# Reading a Charged, Alanine-Lined Helical Surface with a Nanobody

The target is a nucleoid-associated protein from Micromonospora, and the binder is a nanobody. The site poses a mixed chemical problem. Much of it is helix, where small alanines leave little to grip and acidic and basic side chains crowd around them. Beside the helices lies a strand with greasy and aromatic residues. A binder has to fit the shallow parts closely while matching the charges.

Structures and effects on binding alike are computed by a structure prediction model that scores the interface; none is measured.

Target sequence: MEPAIEDLLAQVHEQQQRIEEIQRSVATMELTGYAGNGDVTVKLKGDGRFTEVTIDPQVLRRYDADTLGQLVLEAVNDGLAKLAAANEARYAPLLGEAQQ

Starting nanobody: QVQLVESGGGLVQPGGSLRLSCAASGSISSLENVGWYRQAPGKQRELVAHILGDVPPWYADSVKGRFTISRDNAKNTVYLQMNSLKPEDTAVYYCNERRHEFDPKLGRPVVVSDSWGQGTQVTVSS

Co-folded model of the target and the binder:
Amino acid sequence: MEPAIEDLLAQVHEQQQRIEEIQRSVATMELTGYAGNGDVTVKLKGDGRFTEVTIDPQVLRRYDADTLGQLVLEAVNDGLAKLAAANEARYAPLLGEAQQ
Amino acid sequence: QVQLVESGGGLVQPGGSLRLSCAASGSISSLENVGWYRQAPGKQRELVAHILGDVPPWYADSVKGRFTISRDNAKNTVYLQMNSLKPEDTAVYYCNERRHEFDPKLGRPVVVSDSWGQGTQVTVSS
């Protein structure tokens, strides 16, 4: 009389498959963070790797190194905010099902 | 404060089409992170389509190929085009706009805005 154990194992395997599908979907995203109306942009993958930084050439004439550093930091943090938004949107239905 | 108003719902026959609109207004509206959710009677709310920045739109498998999400920044509106509608698509449809910003004190992104519309009913019945 162990049908409850088999049902639980099936539920665990189904949830693991759903989690893996979401992870693959997010990991392949390409996200862009912006600073200064596009003066600096960064690209990152959904797995958290940053792959490109683009700096408008006019920025080098307009700003000193400290300001450029702050713009790069802003673009990076904007990209991280978008990654958090992606993860939240894709995992939220799974978490809502567990909590309700 | 962002305010969202859905429209475009109604009664339609199977195989028909509807276009939902989510018009955003208020002091700051970015349309960067917008989702269409639906909730059928007795079911949990589920995400069916999602826009995040310049990422290609995401769709739930149940609607992929039939639904299209799009954004018109000039009108501050996000649309959900629903084609080949089925009785299983019957639900209240909600739009959501969520905004994350990096919090330097916490060292991580946080939700700074989370807005939901009141919903629009879609009924697919012969």

Numbering simply counts along each chain, so it differs from standard antibody schemes. In the starting model, the nanobody's second loop (CDR2) places Leu52 against the target's Ala85 and Ala86, Asp54 in a hydrogen bond with Tyr34, and Trp58 against Arg90. The third loop (CDR3) places Arg98 and His100 beside Glu88.

## 1. E32D/W58Y/V111R

Three nanobody residues change. Glu32, in CDR1, comes only marginally near the target's Lys82; Trp58 lies against Arg90; Val111, in CDR3, just grazes Glu88. With all three replacements, the modelled interface improves, and this becomes the best design so far.

Tyr58 now contacts Ser25 as well as Arg90, and Arg111 forms a salt bridge with Glu88, while Asp32 has no lasting contact. The whole pose also shifts, so credit cannot be divided. A likely contribution is the positive charge placed beside Glu88.

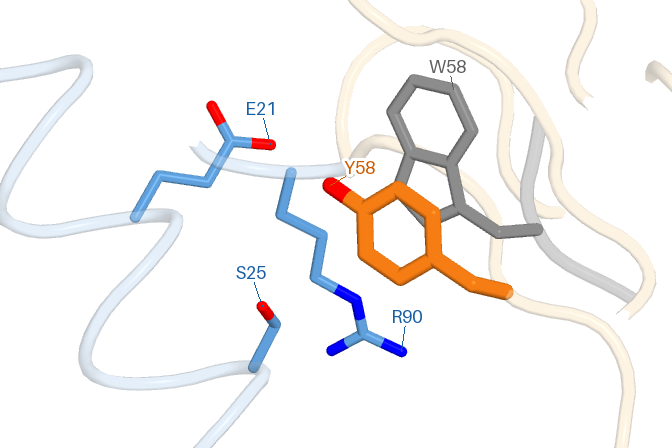
W58Y beside the target's Glu21, Ser25 and Arg90, with the old side chain in gray, the new one in orange and the target's residues in blue. Throughout, dashed lines are the polar contacts of just the one model drawn; the discussion ignores those that don't recur across predictions.

## 2. P56S/R111K

Pro56, in CDR2, sits at the fringe near the target's Glu30, and Arg111 holds the salt bridge with Glu88. Replacing both is expected to help: the interface improves once more, and the pair is carried forward.

Lys111 keeps the salt bridge, as its positive charge would suggest, and Ser56 makes no stable contact. The contacts therefore do not explain the gain.

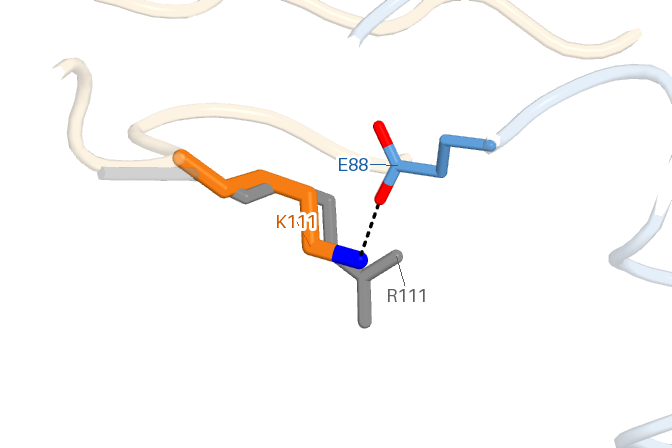
R111K beside the target's Glu88.

## 3. D54E/H100G/F102V

In the best design so far, Asp54 hydrogen-bonds to the target's Tyr34, rests against it and forms a salt bridge with Lys82. His100 hydrogen-bonds to Glu88, and Phe102 lies loosely by Asn77. The three replacements together are expected to hurt badly, and the best design stays as it was.

The model no longer settles on a reliable placement. Glycine has no side chain to replace histidine's hydrogen bond, which may contribute; glutamate keeps the charge but is longer.

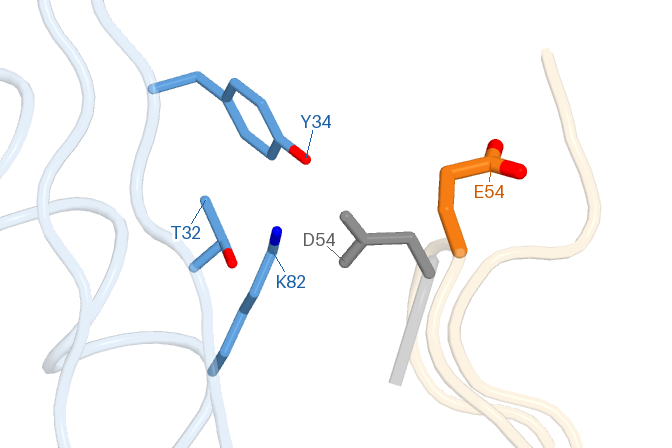
D54E, laid onto the earlier design's pose, near the target's Thr32, Tyr34 and Lys82.

## 4. D54N/Y58E

This design changes two CDR2 residues: Asp54, bound to Tyr34 and Lys82, and Tyr58, which lies against the target's Ser25 and Arg90. The modelled interface deteriorates sharply, so neither replacement is kept.

No dependable pose remains from which to read new contacts. Asparagine lacks the charge needed to pair with Lys82, a plausible part of the loss.

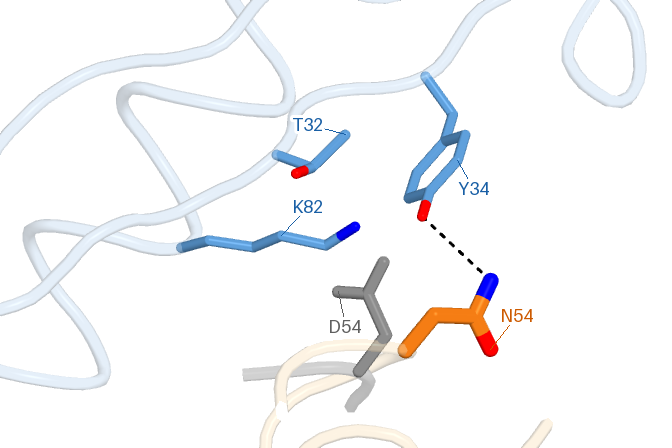
D54N near the target's Thr32, Tyr34 and Lys82.

## 5. N33G/H50A/H100Y

Asn33, in CDR1, has a glancing contact with the target's Ala85. His50, in CDR2, covers Ala89, and His100 hydrogen-bonds to Glu88. Exchanging all three costs the design heavily in the predictions, and it is set aside.

The binding arrangement becomes uncertain. Glycine and alanine both remove side-chain surface, which probably weakens the fit, though the share of each replacement is unknown.

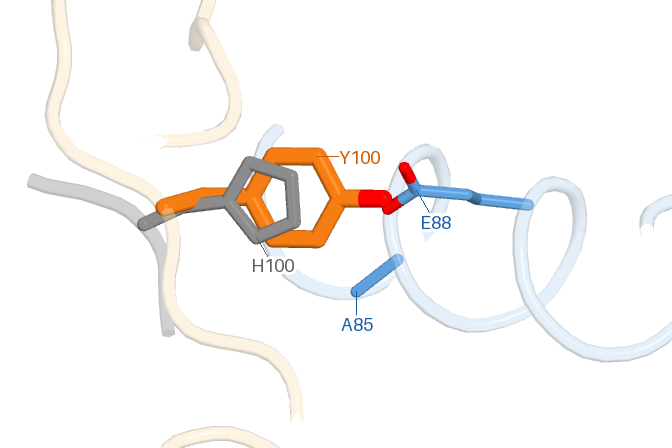
H100Y, laid onto the earlier design's pose, beside the target's Ala85 and Glu88.

## 6. F102Y/K111P

Both replacements fall in CDR3. Phe102 is loosely placed by the target's Asn77, while Lys111 holds the salt bridge with Glu88. The modelled interface comes out about the same, and the best design so far is retained.

Neither Tyr102 nor Pro111 keeps a stable contact, and nanobody Gln44 loses its hydrogen bond to the backbone of the target's Pro93. Proline cannot carry lysine's charge, yet the pair is predicted to cost little. The contacts do not show why.

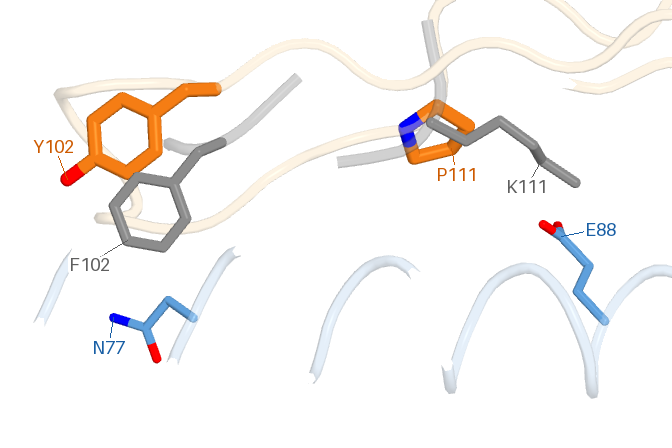
K111P and F102Y near the target's Asn77 and Glu88.

## 7. N33G/D54Q/P109L

Here Asn33, near the target's Ala85, is replaced along with Asp54, the partner of Tyr34 and Lys82, and Pro109, a CDR3 residue resting on Ala81. Together they are expected to hurt strongly.

Gln54 still touches Tyr34 but loses the hydrogen bond and the salt bridge. Leu109 reaches Leu80 as well as Ala81, and His100 gains contact with Ala84 and Glu88. Those additions do not rescue the design; the missing charge at position 54 is a reasonable suspect.

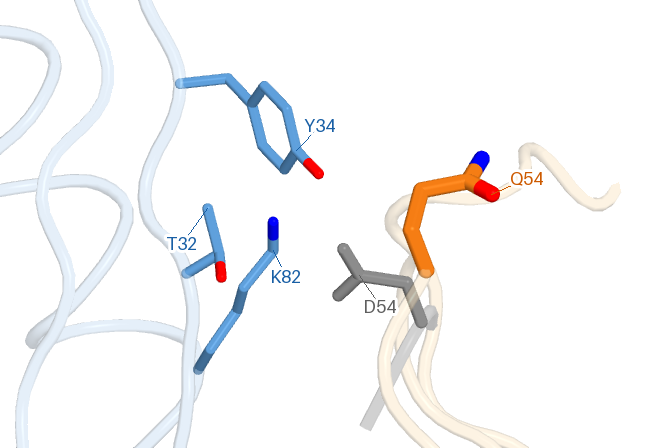
D54Q near the target's Thr32, Tyr34 and Lys82.

## 8. H100L/K111P

His100 and Lys111 both engage the target's Glu88, the first by a hydrogen bond and the second by a salt bridge. With both replaced, the modelled interface deteriorates severely.

Leu100 settles on Ala84 and Ala85, and Pro111 has no lasting contact. Leucine cannot hydrogen-bond through its side chain, so Glu88 loses both partners. Since K111P was tolerated alongside F102Y, suspicion leans towards H100L, without proving it.

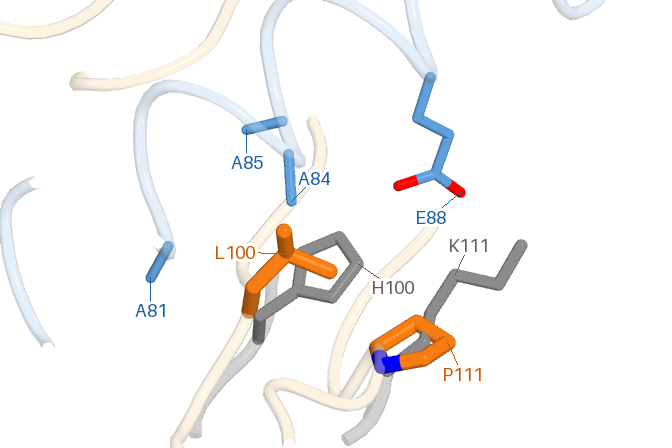
H100L and K111P near the target's Ala81, Ala84, Ala85 and Glu88.

## 9. N33M/L52V/Y58N

Asn33 only skims the target's Ala85. Leu52 covers Lys82, Ala85 and Ala86, and Tyr58 lies against Ser25 and Arg90. Changing the trio brings a large predicted loss, and the best design stands.

The pose cannot be trusted in detail. Valine is smaller than leucine and asparagine lacks tyrosine's ring, so reduced contact is a likely factor.

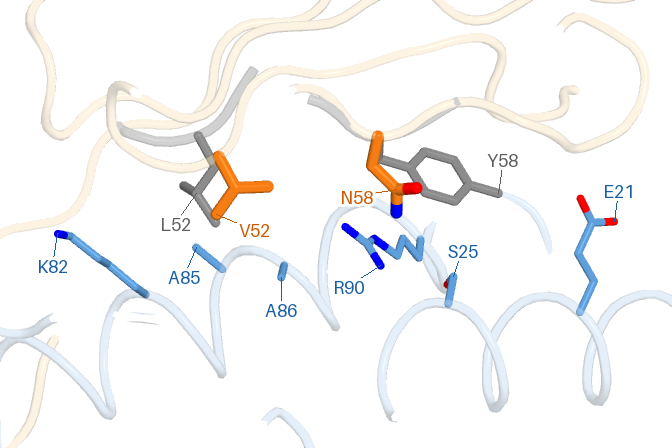
L52V and Y58N, laid onto the earlier design's pose, near the target's Glu21, Ser25, Lys82, Ala85, Ala86 and Arg90.

## 10. Y58V/H100L

Tyr58 sits against the target's Ser25 and Arg90, and His100 hydrogen-bonds to Glu88. Swapping both for aliphatic residues is expected to hurt greatly.

The model finds no secure arrangement. Neither valine nor leucine offers a polar side-chain group, which may suit this charged part of the target poorly.

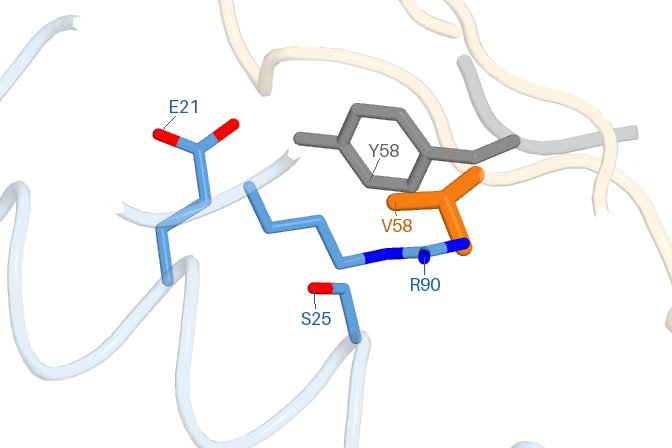
Y58V near the target's Glu21, Ser25 and Arg90.

## 11. L52I/F102M/P109Q

This design replaces Leu52, which covers the target's Lys82, Ala85 and Ala86; Phe102, loosely beside Asn77; and Pro109, on Ala81. The modelled interface is far weaker, and nothing is carried forward.

Ile52 keeps only Lys82. Met102 does settle on Asn77, while Gln109 hydrogen-bonds to that residue's backbone and touches Leu80, Ala81 and Ala84. More CDR3 contact does not compensate; losing the alanines under position 52 may matter more.

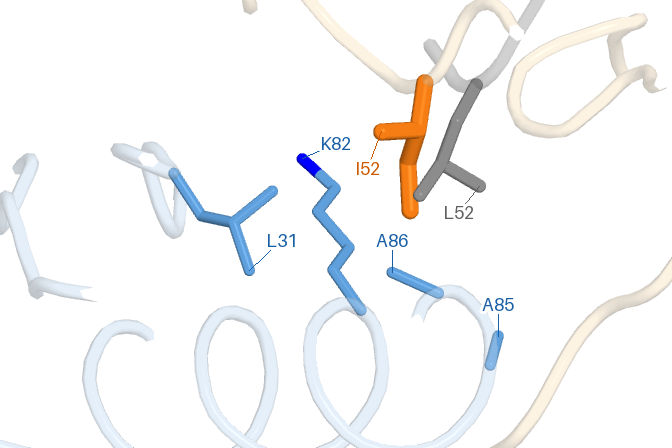
L52I near the target's Leu31, Lys82, Ala85 and Ala86.

## 12. Y58L/H100K/K111Y

Tyr58 contacts the target's Ser25 and Arg90, while His100 and Lys111 both engage Glu88. The three replacements lead to a marked predicted decline.

The pose shifts. Leu58 retains Arg90 only, Lys100 forms a salt bridge with Asp78, and Tyr111 lies on Ala81, Lys82 and Ala85. Asp54 loses its salt bridge with Lys82. One new charge pair apparently does not repay the contacts given up elsewhere.

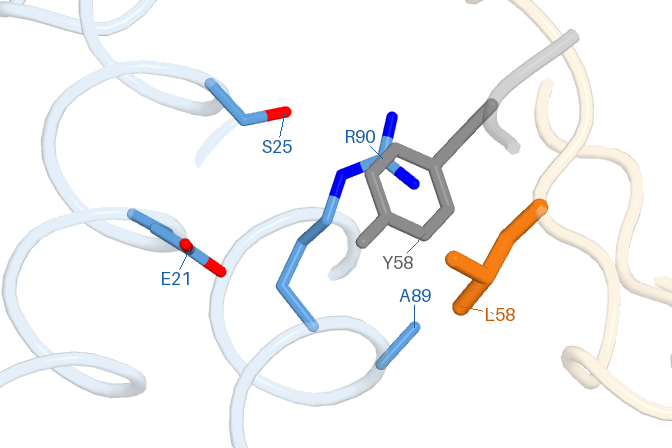
Y58L near the target's Glu21, Ser25, Ala89 and Arg90.

## 13. H50Q/Y58L/P109M

His50 rests on the target's Ala89, Tyr58 on Ser25 and Arg90, and Pro109 on Ala81. Replacing them together is expected to do serious harm, so the best design so far is unchanged.

No reliable new contacts can be read. Two aromatic rings disappear at once, which could loosen the fit, but the effects cannot be separated.

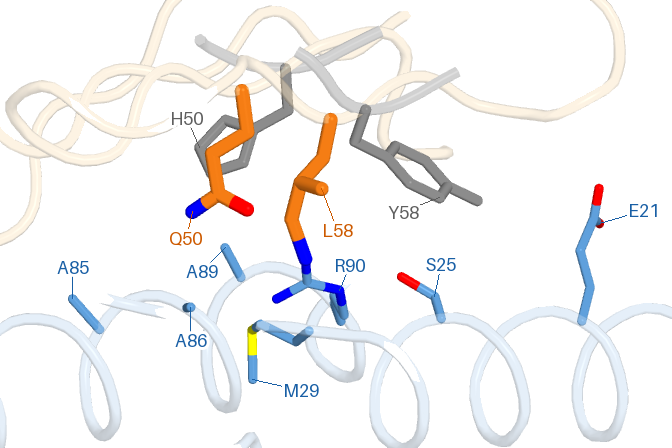
H50Q and Y58L near the target's Glu21, Ser25, Met29, Ala85, Ala86, Ala89 and Arg90.

## 14. L52I/D54T/Y58D

Three CDR2 contacts change together: Leu52 on the target's Lys82, Ala85 and Ala86; Asp54 with Tyr34 and Lys82; and Tyr58 on Ser25 and Arg90. The modelled interface collapses to a much poorer one.

The placement is no longer dependable. Threonine is uncharged and cannot replace aspartate's salt bridge, one probable reason among several.

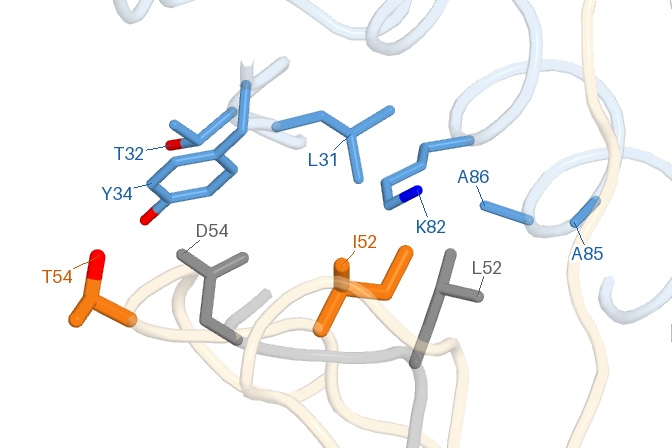
L52I and D54T near the target's Leu31, Thr32, Tyr34, Lys82, Ala85 and Ala86.

## 15. D54N/H100Y/P109T

Asp54 binds the target's Tyr34 and Lys82, His100 hydrogen-bonds to Glu88, and Pro109 touches Ala81. With these replaced, the modelled interface deteriorates plainly, though less than in many of the designs above.

Tyr100 preserves the hydrogen bond to Glu88, but Asn54 and Thr109 keep no stable contact. The loss of aspartate's charge opposite Lys82 fits the decline, although P109T may share the blame.

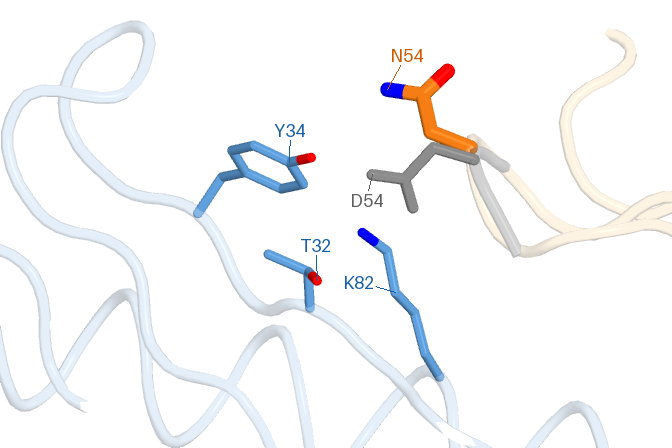
D54N near the target's Thr32, Tyr34 and Lys82.

## 16. H50K/Y58F

His50 covers the target's Ala89, and Tyr58 lies against Ser25 and Arg90. This pair of replacements is expected to hurt profoundly.

The model gives no trustworthy pose. Phenylalanine keeps the ring but lacks tyrosine's hydroxyl, while lysine brings a positive charge to a contact with alanine. Either could contribute.

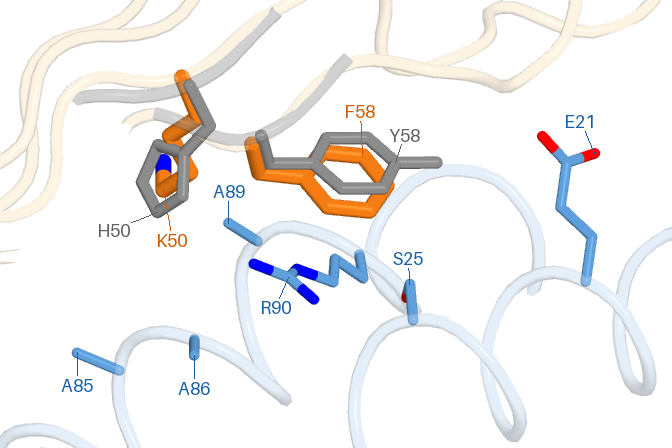
Y58F and H50K, laid onto the earlier design's pose, near the target's Glu21, Ser25, Ala85, Ala86, Ala89 and Arg90.

## 17. L52S/D54F/F102Y

Leu52 covers the target's Lys82, Ala85 and Ala86, Asp54 binds Tyr34 and Lys82, and Phe102 sits loosely near Asn77. The combination fares far worse in the predictions and is not adopted.

Its binding arrangement is unclear. Serine offers less greasy surface than leucine, and phenylalanine cannot form aspartate's salt bridge. F102Y is a weaker suspect, having been tolerated beside K111P.

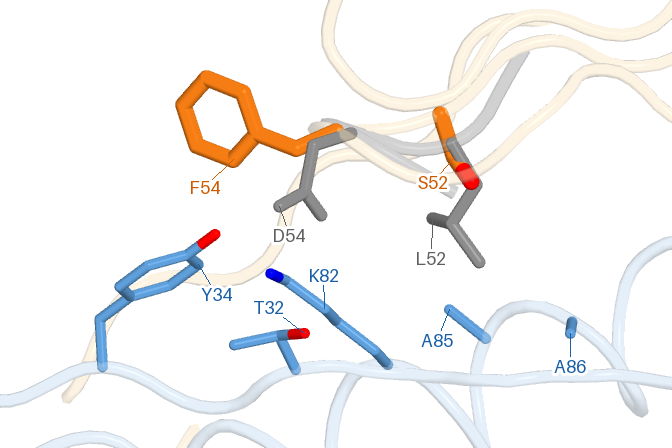
D54F and L52S, laid onto the earlier design's pose, near the target's Thr32, Tyr34, Lys82, Ala85 and Ala86.

## 18. Y58A/R98K/F102Y

Tyr58 contacts the target's Ser25 and Arg90, Arg98 lies against Glu88, and Phe102 is near Asn77. Replacing all three severely weakens the modelled interface.

No firm pose emerges. Alanine removes nearly all of tyrosine's side chain, a likely cause, whereas lysine at least preserves arginine's positive charge.

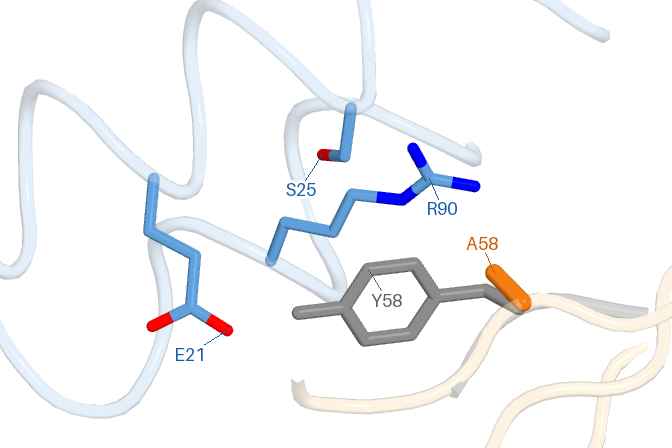
Y58A, laid onto the earlier design's pose, near the target's Glu21, Ser25 and Arg90.

## 19. D54S/F102L/P109L

Asp54 binds the target's Tyr34 and Lys82, Phe102 is loosely beside Asn77, and Pro109 rests on Ala81. Substantial harm is expected from changing them together, and the best design so far remains in place.

Ser54 only grazes Tyr34 and Lys82, Leu102 has no lasting contact, and Leu109 makes a fleeting one with Ala81. Serine is polar but uncharged, so it cannot restore the salt bridge.

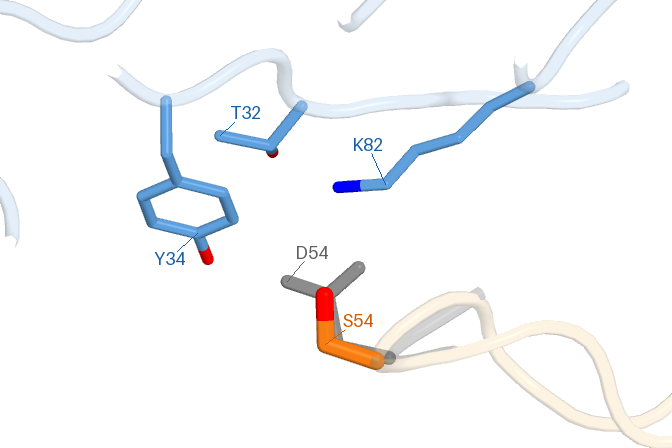
D54S near the target's Thr32, Tyr34 and Lys82.

## The best design overall

The best design is the one reached with P56S/R111K. Relative to the starting nanobody it carries E32D/P56S/W58Y/V111K, and its modelled interface is far better, though the model is only moderately confident in it.

Final nanobody: QVQLVESGGGLVQPGGSLRLSCAASGSISSLDNVGWYRQAPGKQRELVAHILGDVSPYYADSVKGRFTISRDNAKNTVYLQMNSLKPEDTAVYYCNERRHEFDPKLGRPVKVSDSWGQGTQVTVSS

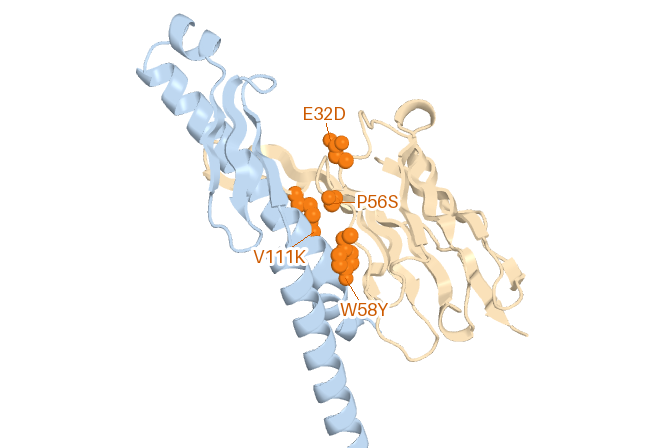
The whole complex, with the target in pale blue, the nanobody in pale orange and the side chains that differ from the start as orange spheres.

## What this target wants from a binder

The predictions favor aspartate at nanobody position 54, facing the target's Tyr34 and Lys82. Glutamate, asparagine, glutamine, threonine, serine and phenylalanine all appear in weaker designs, so charge alone may not suffice. They also favor tyrosine at 58, against Ser25 and Arg90; acidic, aliphatic and small replacements, and even phenylalanine, accompany large losses.

Leucine at 52 suits the alanine-lined helix, and valine, isoleucine and serine all coincide with poorer predictions. Histidine is the safer choice at 50, beside Ala89, and at 100, beside Glu88. Tyrosine at 100 can keep the hydrogen bond, but its own effect is unresolved. Proline at 109 is likewise best left alone, since even replacements that gain contacts come in weaker designs.

A positive residue at 111 can pair with Glu88, but this looks helpful rather than essential, because proline there is tolerated in one pairing. Position 102 appears more permissive, at least for tyrosine.

Every design changes several residues at once, so these are leanings, not isolated effects. The predictions favor keeping the CDR2 contacts intact, matching charge where the target offers it, and not trading established contacts for new ones elsewhere.